# Mutating an antibody against a SET domain methyltransferase

The target is a SET domain-containing protein-lysine N-methyltransferase from a Methylobacteriaceae bacterium.

Target sequence: MQNSKNRIETDDFRGPVLGRTRVGRVANKGRGLIAAERIVAGEVIEQNLCLVLDLEEGRAIAATRLRHYVYLWEEAAAGDMLALAMGNLSFCNHSSRPNAKIELDKDRALVGLRAAQNIEAGAEVTIDYDYPLEFTVHE

Starting antibody Fv, its heavy (HC) and light (LC) chains each numbered sequentially: VH: EVQLQQSGPELEKPGASVKISCMASGYTSSKIVFNWVKQSNGKSLEWIGNIAKLGSVARYNQKFKDKATLTVDKSSSTAYMQLKSLTSEDSAVYYCARLEVESKEYEAMDYWGQGTSVTVSS VL: DIVMTQSPATLSVTPGDRVSLSCRASQSDEYNFHWYQQKSHESPRLLIKYIYPVGIPSRFSGSGSGSDFTLSINSVEPEDVGVYYCQNNYGGIVTFGSGTKLEIK

Predicted starting complex, target first:
């Protein structure tokens, strides 16, 4: 068995991508993710380590408000594995016309947000909760 | 666009059980949460509980934890509520309603089913 | 248990009147508070999330903070007849007010 103590232990983590967003109040939504600066389409908005929850842990939190703050990590025959991202991005709200998308980096155990369009400072950053997940694969 | 279609009226005897369905159509998020609400005699609304499609786990108002069982069919986005050991006090209109999907914090119910009348005869 | 105090129980008004409906919760998250309208023979309809209208006529407005909230209609129209309910969510438990019936004299 290779040493699989979670891919986080590799030298591929350069620290989180932070500072481009803040958590703030959004009219009619409560807290949401707000761009702290102008973000250009295609740029990474935020990237953080995540906690990948096993099936039993995911079931336990699904009975609580925490169900709103996790992302699908992996679908399996035994059930869905969920991830709780660190940092601000777990506060990202849904929109049917999102300006960002979620990307997973399973090699580095990261969850990230990438701008799908230009986002002005002060605008809410949104995703489509049902948008197909994208995976980043490193050489 | 979004619609919640509930099953039809039920007439039952005391002691029986009934199972009500609520099918979501239109835009349905994988994070959809179905709420169930009881309205007796056209009066105040009582929250029974909710069930999230994600994880298929229910939360109940303590008053109803021994009366109602909530389930969901993930493939059809259909929620079910079973009411057991029916008495005349269970005669009411029962609504399903979803939590709105644009906010993680505001747990408001933005779409409601048409209601299902349950009548428990003496 | 969370106690919801909604008043008045009934408002009998003339079209054009300005009215206010009050709701107070014994415990509140300060923002997870919402208003619904139920017309005769219809399901409830969400009107206001916290203090923000949800695609409804501009004559409707929400205000308040903490545990005390108000729904205002600045010029009542005949189509506004119905029962108005407030909702509180605290600790994952949903509680509704007893309702305010709005009717035309």
């Amino acid at each position: 068995m290779q040493n699989s103590k979670n891919r986080i232990e590799t030298d591929d983590f350069r620290g989180p991508v932070l500072g481009r967003t803040r958590v703030g109040r959004v009219a009619n939504k409560g807290r949401g993710l707000i761009a702290a600066e102008r973000i250009v389409a295609g740029e990474v908005i935020e990237q953080n380590l995540c906690l990948v929850l096993d099936l039993e842990e995911g079931r336990a939190i699904a009975a609580t408000r925490l169900r709103h703050y996790v992302y699908l990590w992996e679908e399996a025959a035994a059930g869905d594995m969920l991830a709780l991202a660190m940092g601000n991005l777990s506060f990202c709200n849904h929109s049917s016309r999102p300006n960002a998308k979620i990307e997973l980096d399973k090699d580095r155990a990261l969850v990230g947000l990438r701008a799908a369009q230009n986002i002005e400072a002060g605008a809410e950053v949104t995703i489509d909760y049902d948008y197909p997940l994208e995976f980043t694969v490193h050489e | 666009e979004v619609q919640l279609q509930q099953s039809g009226p039920e007439l039952e005897k005391p002691g029986a059980s009934v199972k009500i369905s609520c099918m979501a159509s239109g835009y349905t998020s994988s994070k959809i949460v179905f709420n169930w609400v009881k309205q007796s005699n056209g009066k105040s609304l009582e929250w029974i509980g909710n069930i999230a499609k994600l994880g298929s786990v229910a939360r109940y108002n303590q008053k109803f934890k021994d009366k109602a069982t909530l389930t969901v069919d993930k493939s059809s986005s259909t929620a079910y509520m079973q009411l057991k050991s029916l008495t005349s006090e269970d005669s009411a209109v029962y609504y399903c309603a979803r939590l709105e999907v644009e906010s993680k914090e505001y747990e408001a119910m933005d779409y409601w089913g048409q209601g299902t009348s349950v009548t428990v005869s003496s | 248990d969370i106690v919801m105090t909604q008043s008045p129980a009934t408002l009998s008004v003339t079209p054009g009147d300005r009215v206010s409906l009050s709701c107070r919760a014994s415990q509140s998250d300060e923002y997870n508070f919402h208003w619904y309208q139920q017309k005769s023979h219809e399901s409830p309809r969400l009107l206001i999330k916290y203090i923000y209208p949800v695609g409804i006529p501009s004559r409707f407005s929400g205000s308040g903070s903490g545990s005390d909230f108000t729904l205002s209609i600045n010029s009542v129209e005949p189509e506004d007849v119905g029962v108005y309910y407030c909702q509180n969510n605290y600790g994952g438990i949903v509680t509704f007010g007893s309702g305010t019936k709005l009717e035309i004299k």

Every structure and change in binding here is computed, not measured.

## Mutant 1: HC K104V and HC E107Y

In CDR-H3, HC Lys104 hydrogen-bonds to the target backbone at His68, Ser90 and Cys92, and HC Glu107 to target His68. Are K104V and E107Y predicted to strengthen or weaken the complex?

Result: They weaken it in the prediction, so the starting design remains the current lead.

Val104 still lies against target His68, Tyr69 and Phe91, and Tyr107 against His68, but those hydrogen bonds vanish. A short hydrocarbon probably cannot replace an amine that reaches backbone carbonyls, though either mutation may contribute.

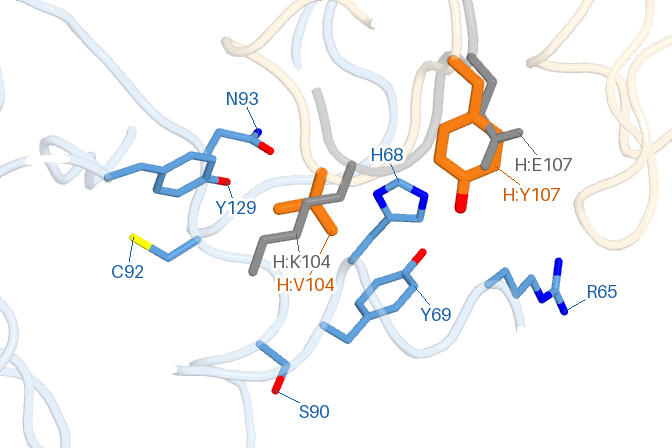
HC K104V and E107Y near target His68, Ser90 and Cys92, with old side chains gray, new ones orange and target residues blue. In every panel, a dashed line is a polar contact in that particular model; some don't hold up in repeat predictions, and the text doesn't count them.

## Mutant 2: HC K31L and HC E105D

HC Lys31, in CDR-H1, hydrogen-bonds to the backbone of target Val70 and rests on Tyr129. HC Glu105, in CDR-H3, forms salt bridges with target Arg25 and Arg31. What is the expected outcome of K31L with E105D?

Result: Probably diminished binding, and neither is kept.

Leu31 retains the Tyr129 contact but has no amine for Val70. The shorter Asp105 keeps target Arg31 and bonds to Tyr69, while losing Arg25. Lost polar contacts may explain the decline, but the two effects cannot be separated.

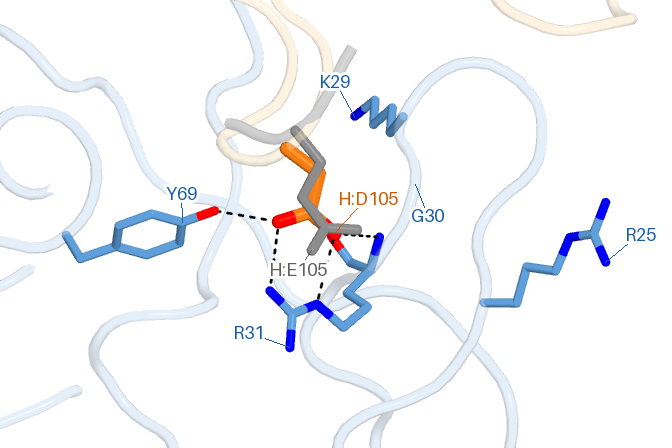
HC E105D with target Arg25, Arg31 and Tyr69.

## Mutant 3: HC N50L and HC A52F

Both CDR-H2 residues meet target Arg67, HC Asn50 through a hydrogen bond and HC Ala52 through packing. Is the N50L/A52F mutant predicted to be the better binder?

Result: Yes, predicted better, and it becomes the current lead.

Leu50 and Phe52 both press against Arg67, and Phe52 also reaches target Ala62. HC Glu107 gains a salt bridge to Arg67. Arginine has a hydrocarbon stem and a flat, charged tip, so nonpolar cover with an acid nearby plausibly suits it.

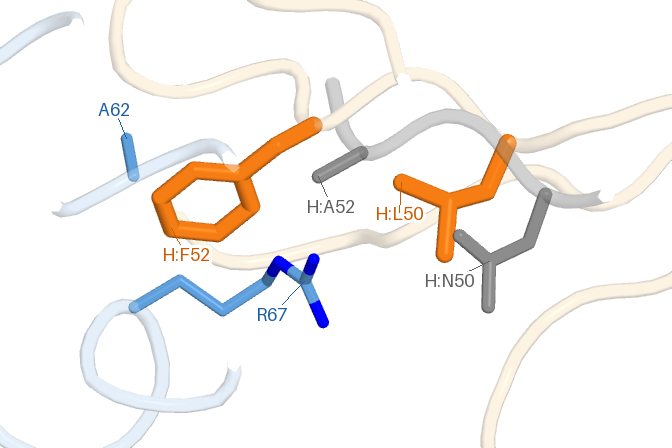
HC N50L and A52F with target Ala62 and Arg67.

## Mutant 4: HC V57F and HC Y106T

HC Val57, in CDR-H2, sits against the target helix at Arg59, Ala62 and Ala63. HC Tyr106, in CDR-H3, covers target Asn28, Lys29 and Gly30. True or false: with V57F and Y106T, the antibody is predicted to bind less well than the current lead.

Result: True, predicted binding is much weaker. Both are dropped.

Phe57 trades target Ala63 for Gly58, and Thr106 touches only Lys29. Threonine probably offers too little surface to replace the ring, and phenylalanine may also fit the helix less well.

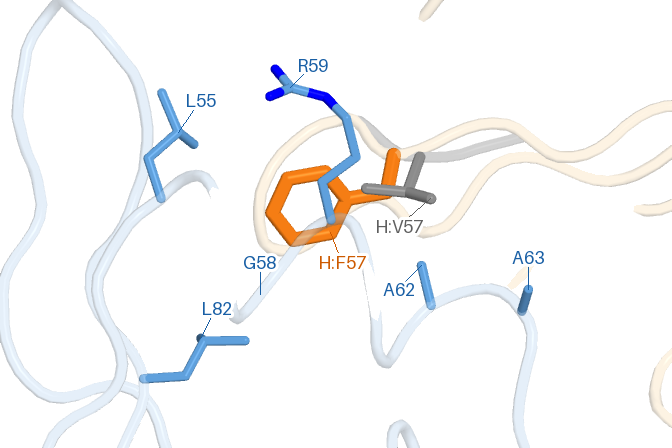
HC V57F with target Gly58, Arg59, Ala62 and Ala63.

## Mutant 5: HC G55L

HC Gly55, in CDR-H2, makes a backbone hydrogen bond to target Asp80. Would the G55L mutant be expected to bind less well than the current lead?

Result: No, it is expected to bind better, and it takes over as the current lead.

Leu55 nestles among target Gly58, Ala62, Asp80 and Leu82, and its backbone now bonds to Arg59. HC Leu54 gives up its own Leu82 contact. The gain belongs to this single mutation, which likely fills a largely nonpolar space that glycine leaves empty.

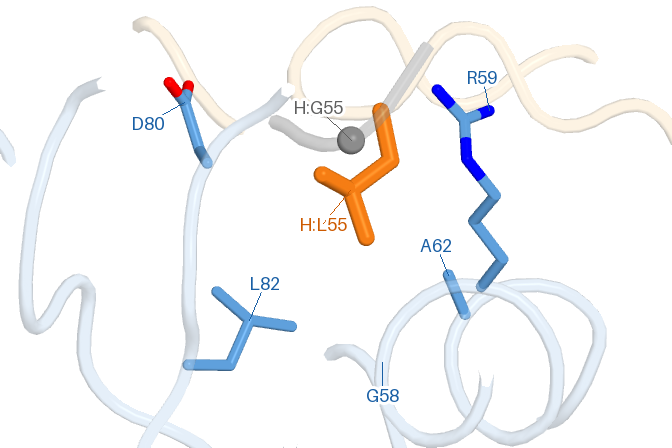
HC G55L with target Gly58, Arg59, Ala62, Asp80 and Leu82.

## Mutant 6: HC S29L and HC S103D

HC Ser29, in CDR-H1, only grazes target Tyr129 and Asp130. HC Ser103, in CDR-H3, touches target Lys29 and hydrogen-bonds to its backbone. Do S29L and S103D strengthen or weaken the modelled complex?

Result: They strengthen the modelled complex, and both join the current lead.

Leu29 settles against target His94 and Asp130. Asp103 stays beside Lys29 but bonds to the Gly30 backbone, while HC Glu102 gains contacts with target Lys29 and Ser95. Added packing and a resettled CDR-H3 may both help, and neither mutation can claim sole credit.

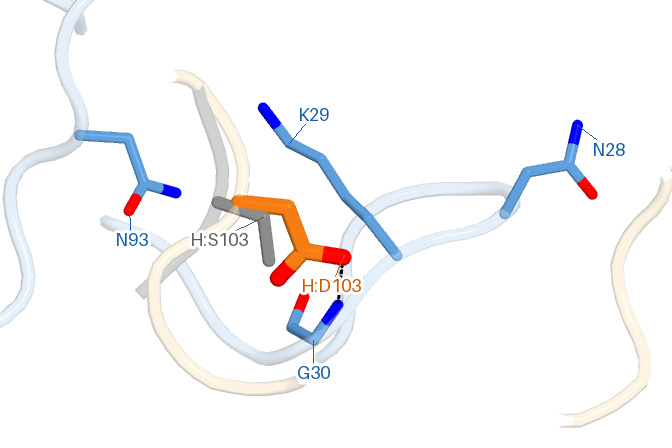
HC S103D with target Lys29 and Gly30.

## Mutant 7: HC L29N and HC K104N

HC Leu29 contacts target His94 and Asp130. HC Lys104 bonds to Tyr129 and the target backbone at His68, Ser90 and Cys92. What is the expected outcome of L29N with K104N?

Result: Probably greatly diminished binding, so the current lead stands.

Asn29 keeps His94 but exchanges Asp130 for Tyr129. Asn104 bonds to target Tyr69 and Asn93, missing the lysine's backbone partners. Together with K104V, this suggests that length and charge matter at HC 104, although neither replacement is tested alone.

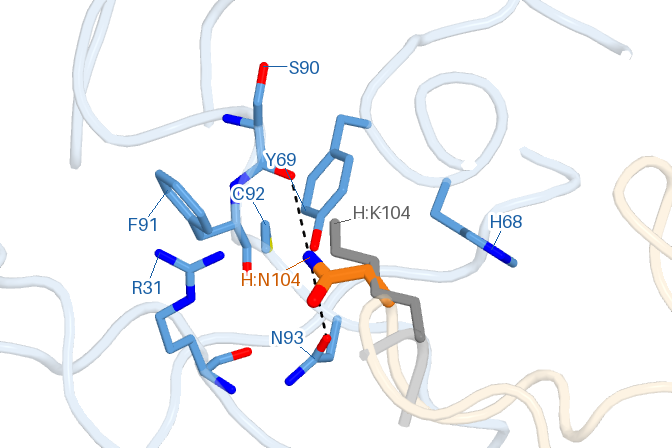
HC K104N with target His68, Tyr69, Ser90, Cys92 and Asn93.

## Mutant 8: HC R59K

HC Arg59, in CDR-H2, hydrogen-bonds to the backbone of target Ala63. Is the R59K mutant predicted to be the better binder?

Result: No, predicted comparable, and the arginine stays.

Lys59 keeps the positive charge but merely brushes Ala63. The lost hydrogen bond apparently contributes little.

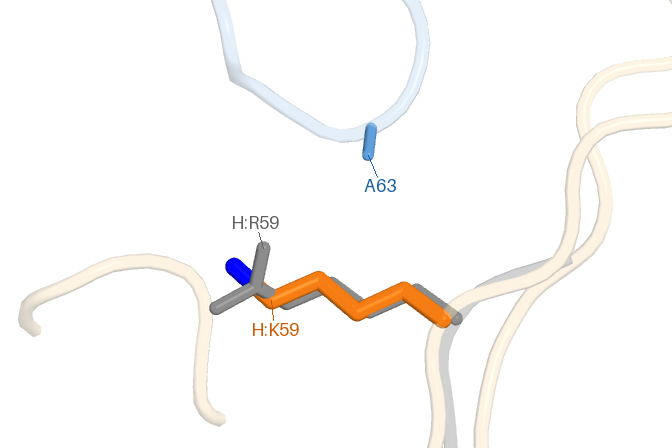
HC R59K with target Ala63.

## Mutant 9: HC L50N and HC L99D

HC Leu50 lies against target Arg67, while HC Leu99, in CDR-H3, hardly reaches Arg67 or His68. True or false: L50N with L99D is predicted to bind less well than the current lead.

Result: True, it is predicted to bind less well and is set aside.

Asn50 restores the original hydrogen bond to Arg67, while Asp99 stays on the margin without forming a salt bridge. Nonpolar cover may serve Arg67 better than that bond does, but the new charge at HC 99 could also be costly.

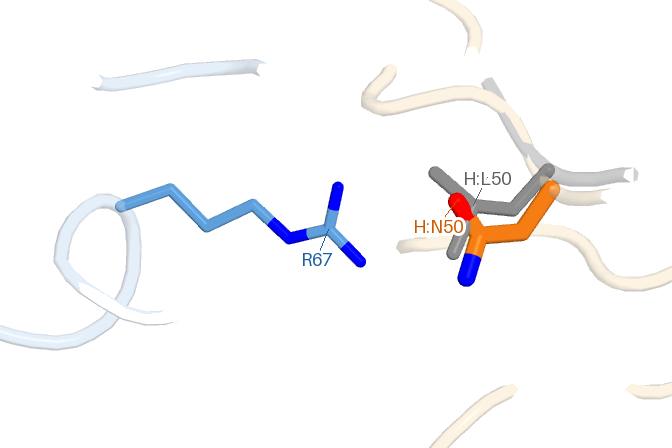
HC L50N with target Arg67.

## Mutant 10: HC L50N and HC F52A

HC Leu50 and HC Phe52 flank target Arg67, with Phe52 also touching Ala62. Would reverting both, through L50N and F52A, be expected to give poorer binding than the current lead?

Result: Yes, much poorer in the prediction, so the reversions are discarded.

Asn50 and Ala52 now scarcely meet the target, and HC Leu55 loses target Leu82. This supports the value of the larger nonpolar pair without showing how they share it.

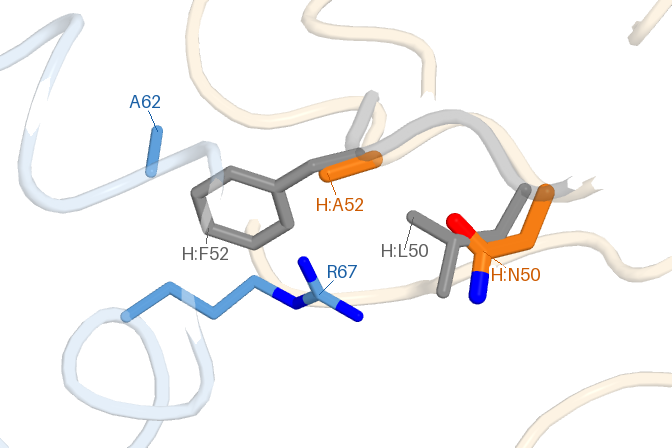
HC L50N and F52A with target Ala62 and Arg67.

## Mutant 11: HC L29F and HC D103W

HC Leu29 rests on target His94 and Asp130, and HC Asp103 touches target Lys29 while bonding to the Gly30 backbone. Are L29F and D103W predicted to strengthen or weaken the complex?

Result: They greatly weaken the predicted complex and are not kept.

Phe29 keeps His94 but moves from Asp130 to Tyr129. Trp103 touches Lys29 without the hydrogen bond, and HC Glu102 loses its hold on target Lys29, Ser95 and Ser96. The added bulk may push CDR-H3 out of place.

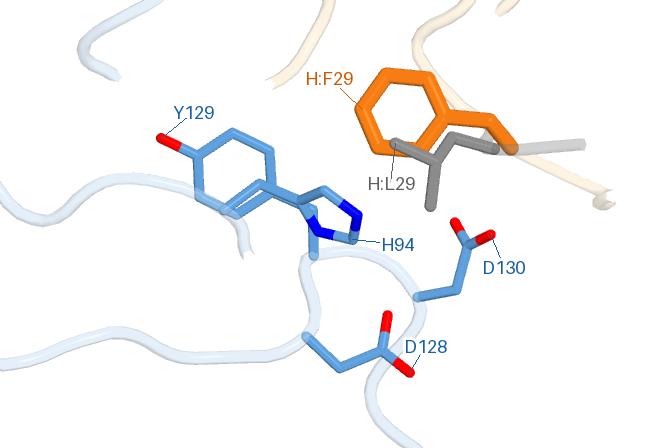
HC L29F with target His94, Tyr129 and Asp130.

## Mutant 12: HC Y106S and LC Y31L

HC Tyr106 covers target Lys29 and Gly30, whereas LC Tyr31, in CDR-L1, has no lasting target contact in the current lead. What is the expected outcome of HC Y106S with LC Y31L?

Result: Probably greatly diminished binding, leaving the current lead unchanged.

HC Ser106 falls away from the target, and LC Leu31 reaches Gly30 instead. As with Y106T, losing the broad ring is a likely cost, though both mutants carry another mutation.

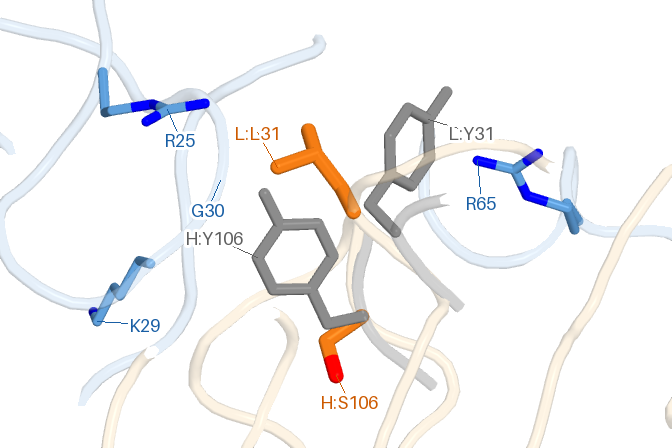
HC Y106S and LC Y31L with target Lys29 and Gly30.

## Mutant 13: HC E102H

HC Glu102, in CDR-H3, touches target His94 and Ser95, bonds to the Ser96 backbone, and bonds through its own backbone to Lys29. Is the E102H mutant predicted to be the better binder?

Result: No, predicted far worse, so glutamate stays.

His102 only skims the target, and HC Asp103 loses its bond to target Gly30. This mutation alone produces the drop, suggesting that the flexible acid secures the loop in a way a ring cannot.

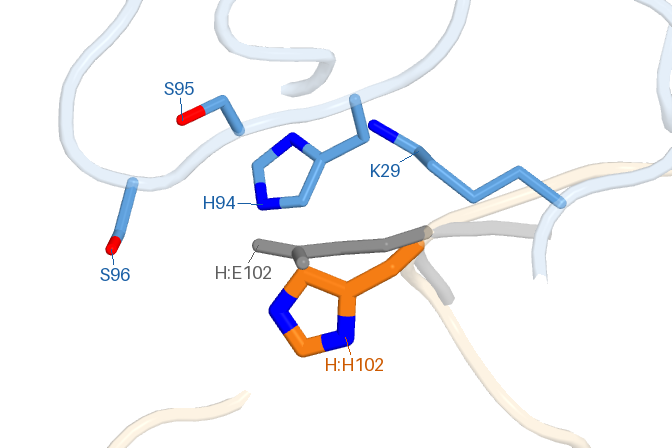
HC E102H with target Lys29, His94, Ser95 and Ser96.

## Mutant 14: HC L99Y and HC E105W

HC Leu99 hardly reaches target Arg67 or His68. HC Glu105 forms a salt bridge with target Arg31 and hydrogen-bonds to Tyr69. True or false: L99Y with E105W is predicted to bind less well than the current lead.

Result: False; it is predicted to bind about as well, and the current lead is retained.

Tyr99 remains peripheral. Trp105 gives up the polar bonds but spreads across target Gly30, Arg31 and Phe91, so packing may make up for the lost charge pairing.

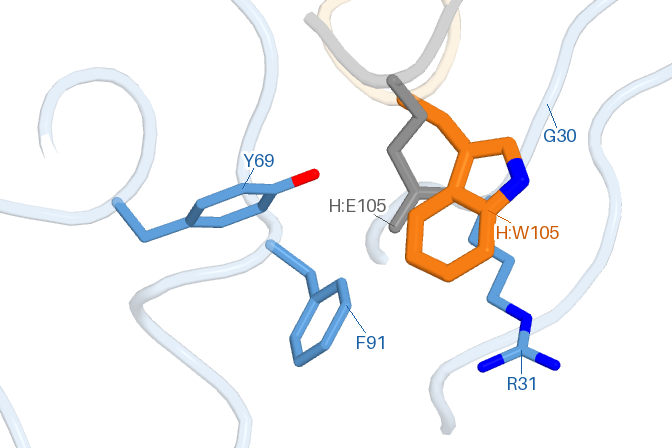
HC E105W with target Gly30, Arg31, Tyr69 and Phe91.

## The final design

The best design overall is mutant 6, carrying HC S29L, N50L, A52F, G55L and S103D. It is predicted to bind far better than the start, with a confidently modelled interface.

Final sequence: VH: EVQLQQSGPELEKPGASVKISCMASGYTLSKIVFNWVKQSNGKSLEWIGLIFKLLSVARYNQKFKDKATLTVDKSSSTAYMQLKSLTSEDSAVYYCARLEVEDKEYEAMDYWGQGTSVTVSS VL: DIVMTQSPATLSVTPGDRVSLSCRASQSDEYNFHWYQQKSHESPRLLIKYIYPVGIPSRFSGSGSGSDFTLSINSVEPEDVGVYYCQNNYGGIVTFGSGTKLEIK

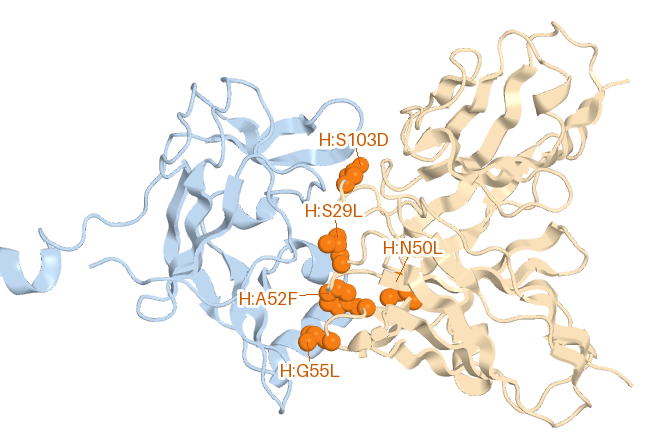
The whole final complex, with the target pale blue, the antibody pale orange and side chains that differ from the start as orange spheres.

## What this target wants from a binder

The predictions favor nonpolar side chains in CDR-H2: HC Leu50 and Phe52 around target Arg67, and HC Leu55 between Ala62 and Leu82. In CDR-H1, they favor HC Leu29 against target His94, with HC Lys31 reaching the Val70 backbone.

In CDR-H3, they favor polar groups that meet the target backbone: HC Glu102 at Ser96, HC Asp103 at Gly30, and the long HC Lys104 at His68, Ser90 and Cys92. HC Tyr106 supplies a ring over target Lys29 and Gly30, and HC Glu107 an acid for Arg67. HC 59 tolerates lysine, and HC 105 tolerates tryptophan, at least alongside HC Tyr99.

The predictions argue against shortening HC 104 or 106, reverting HC 50 and 52, or placing rings at HC 29, 57, 102 or 103. The evidence is firmest for leucine at HC 55 and against histidine at HC 102, since the other gains and losses come from paired mutations.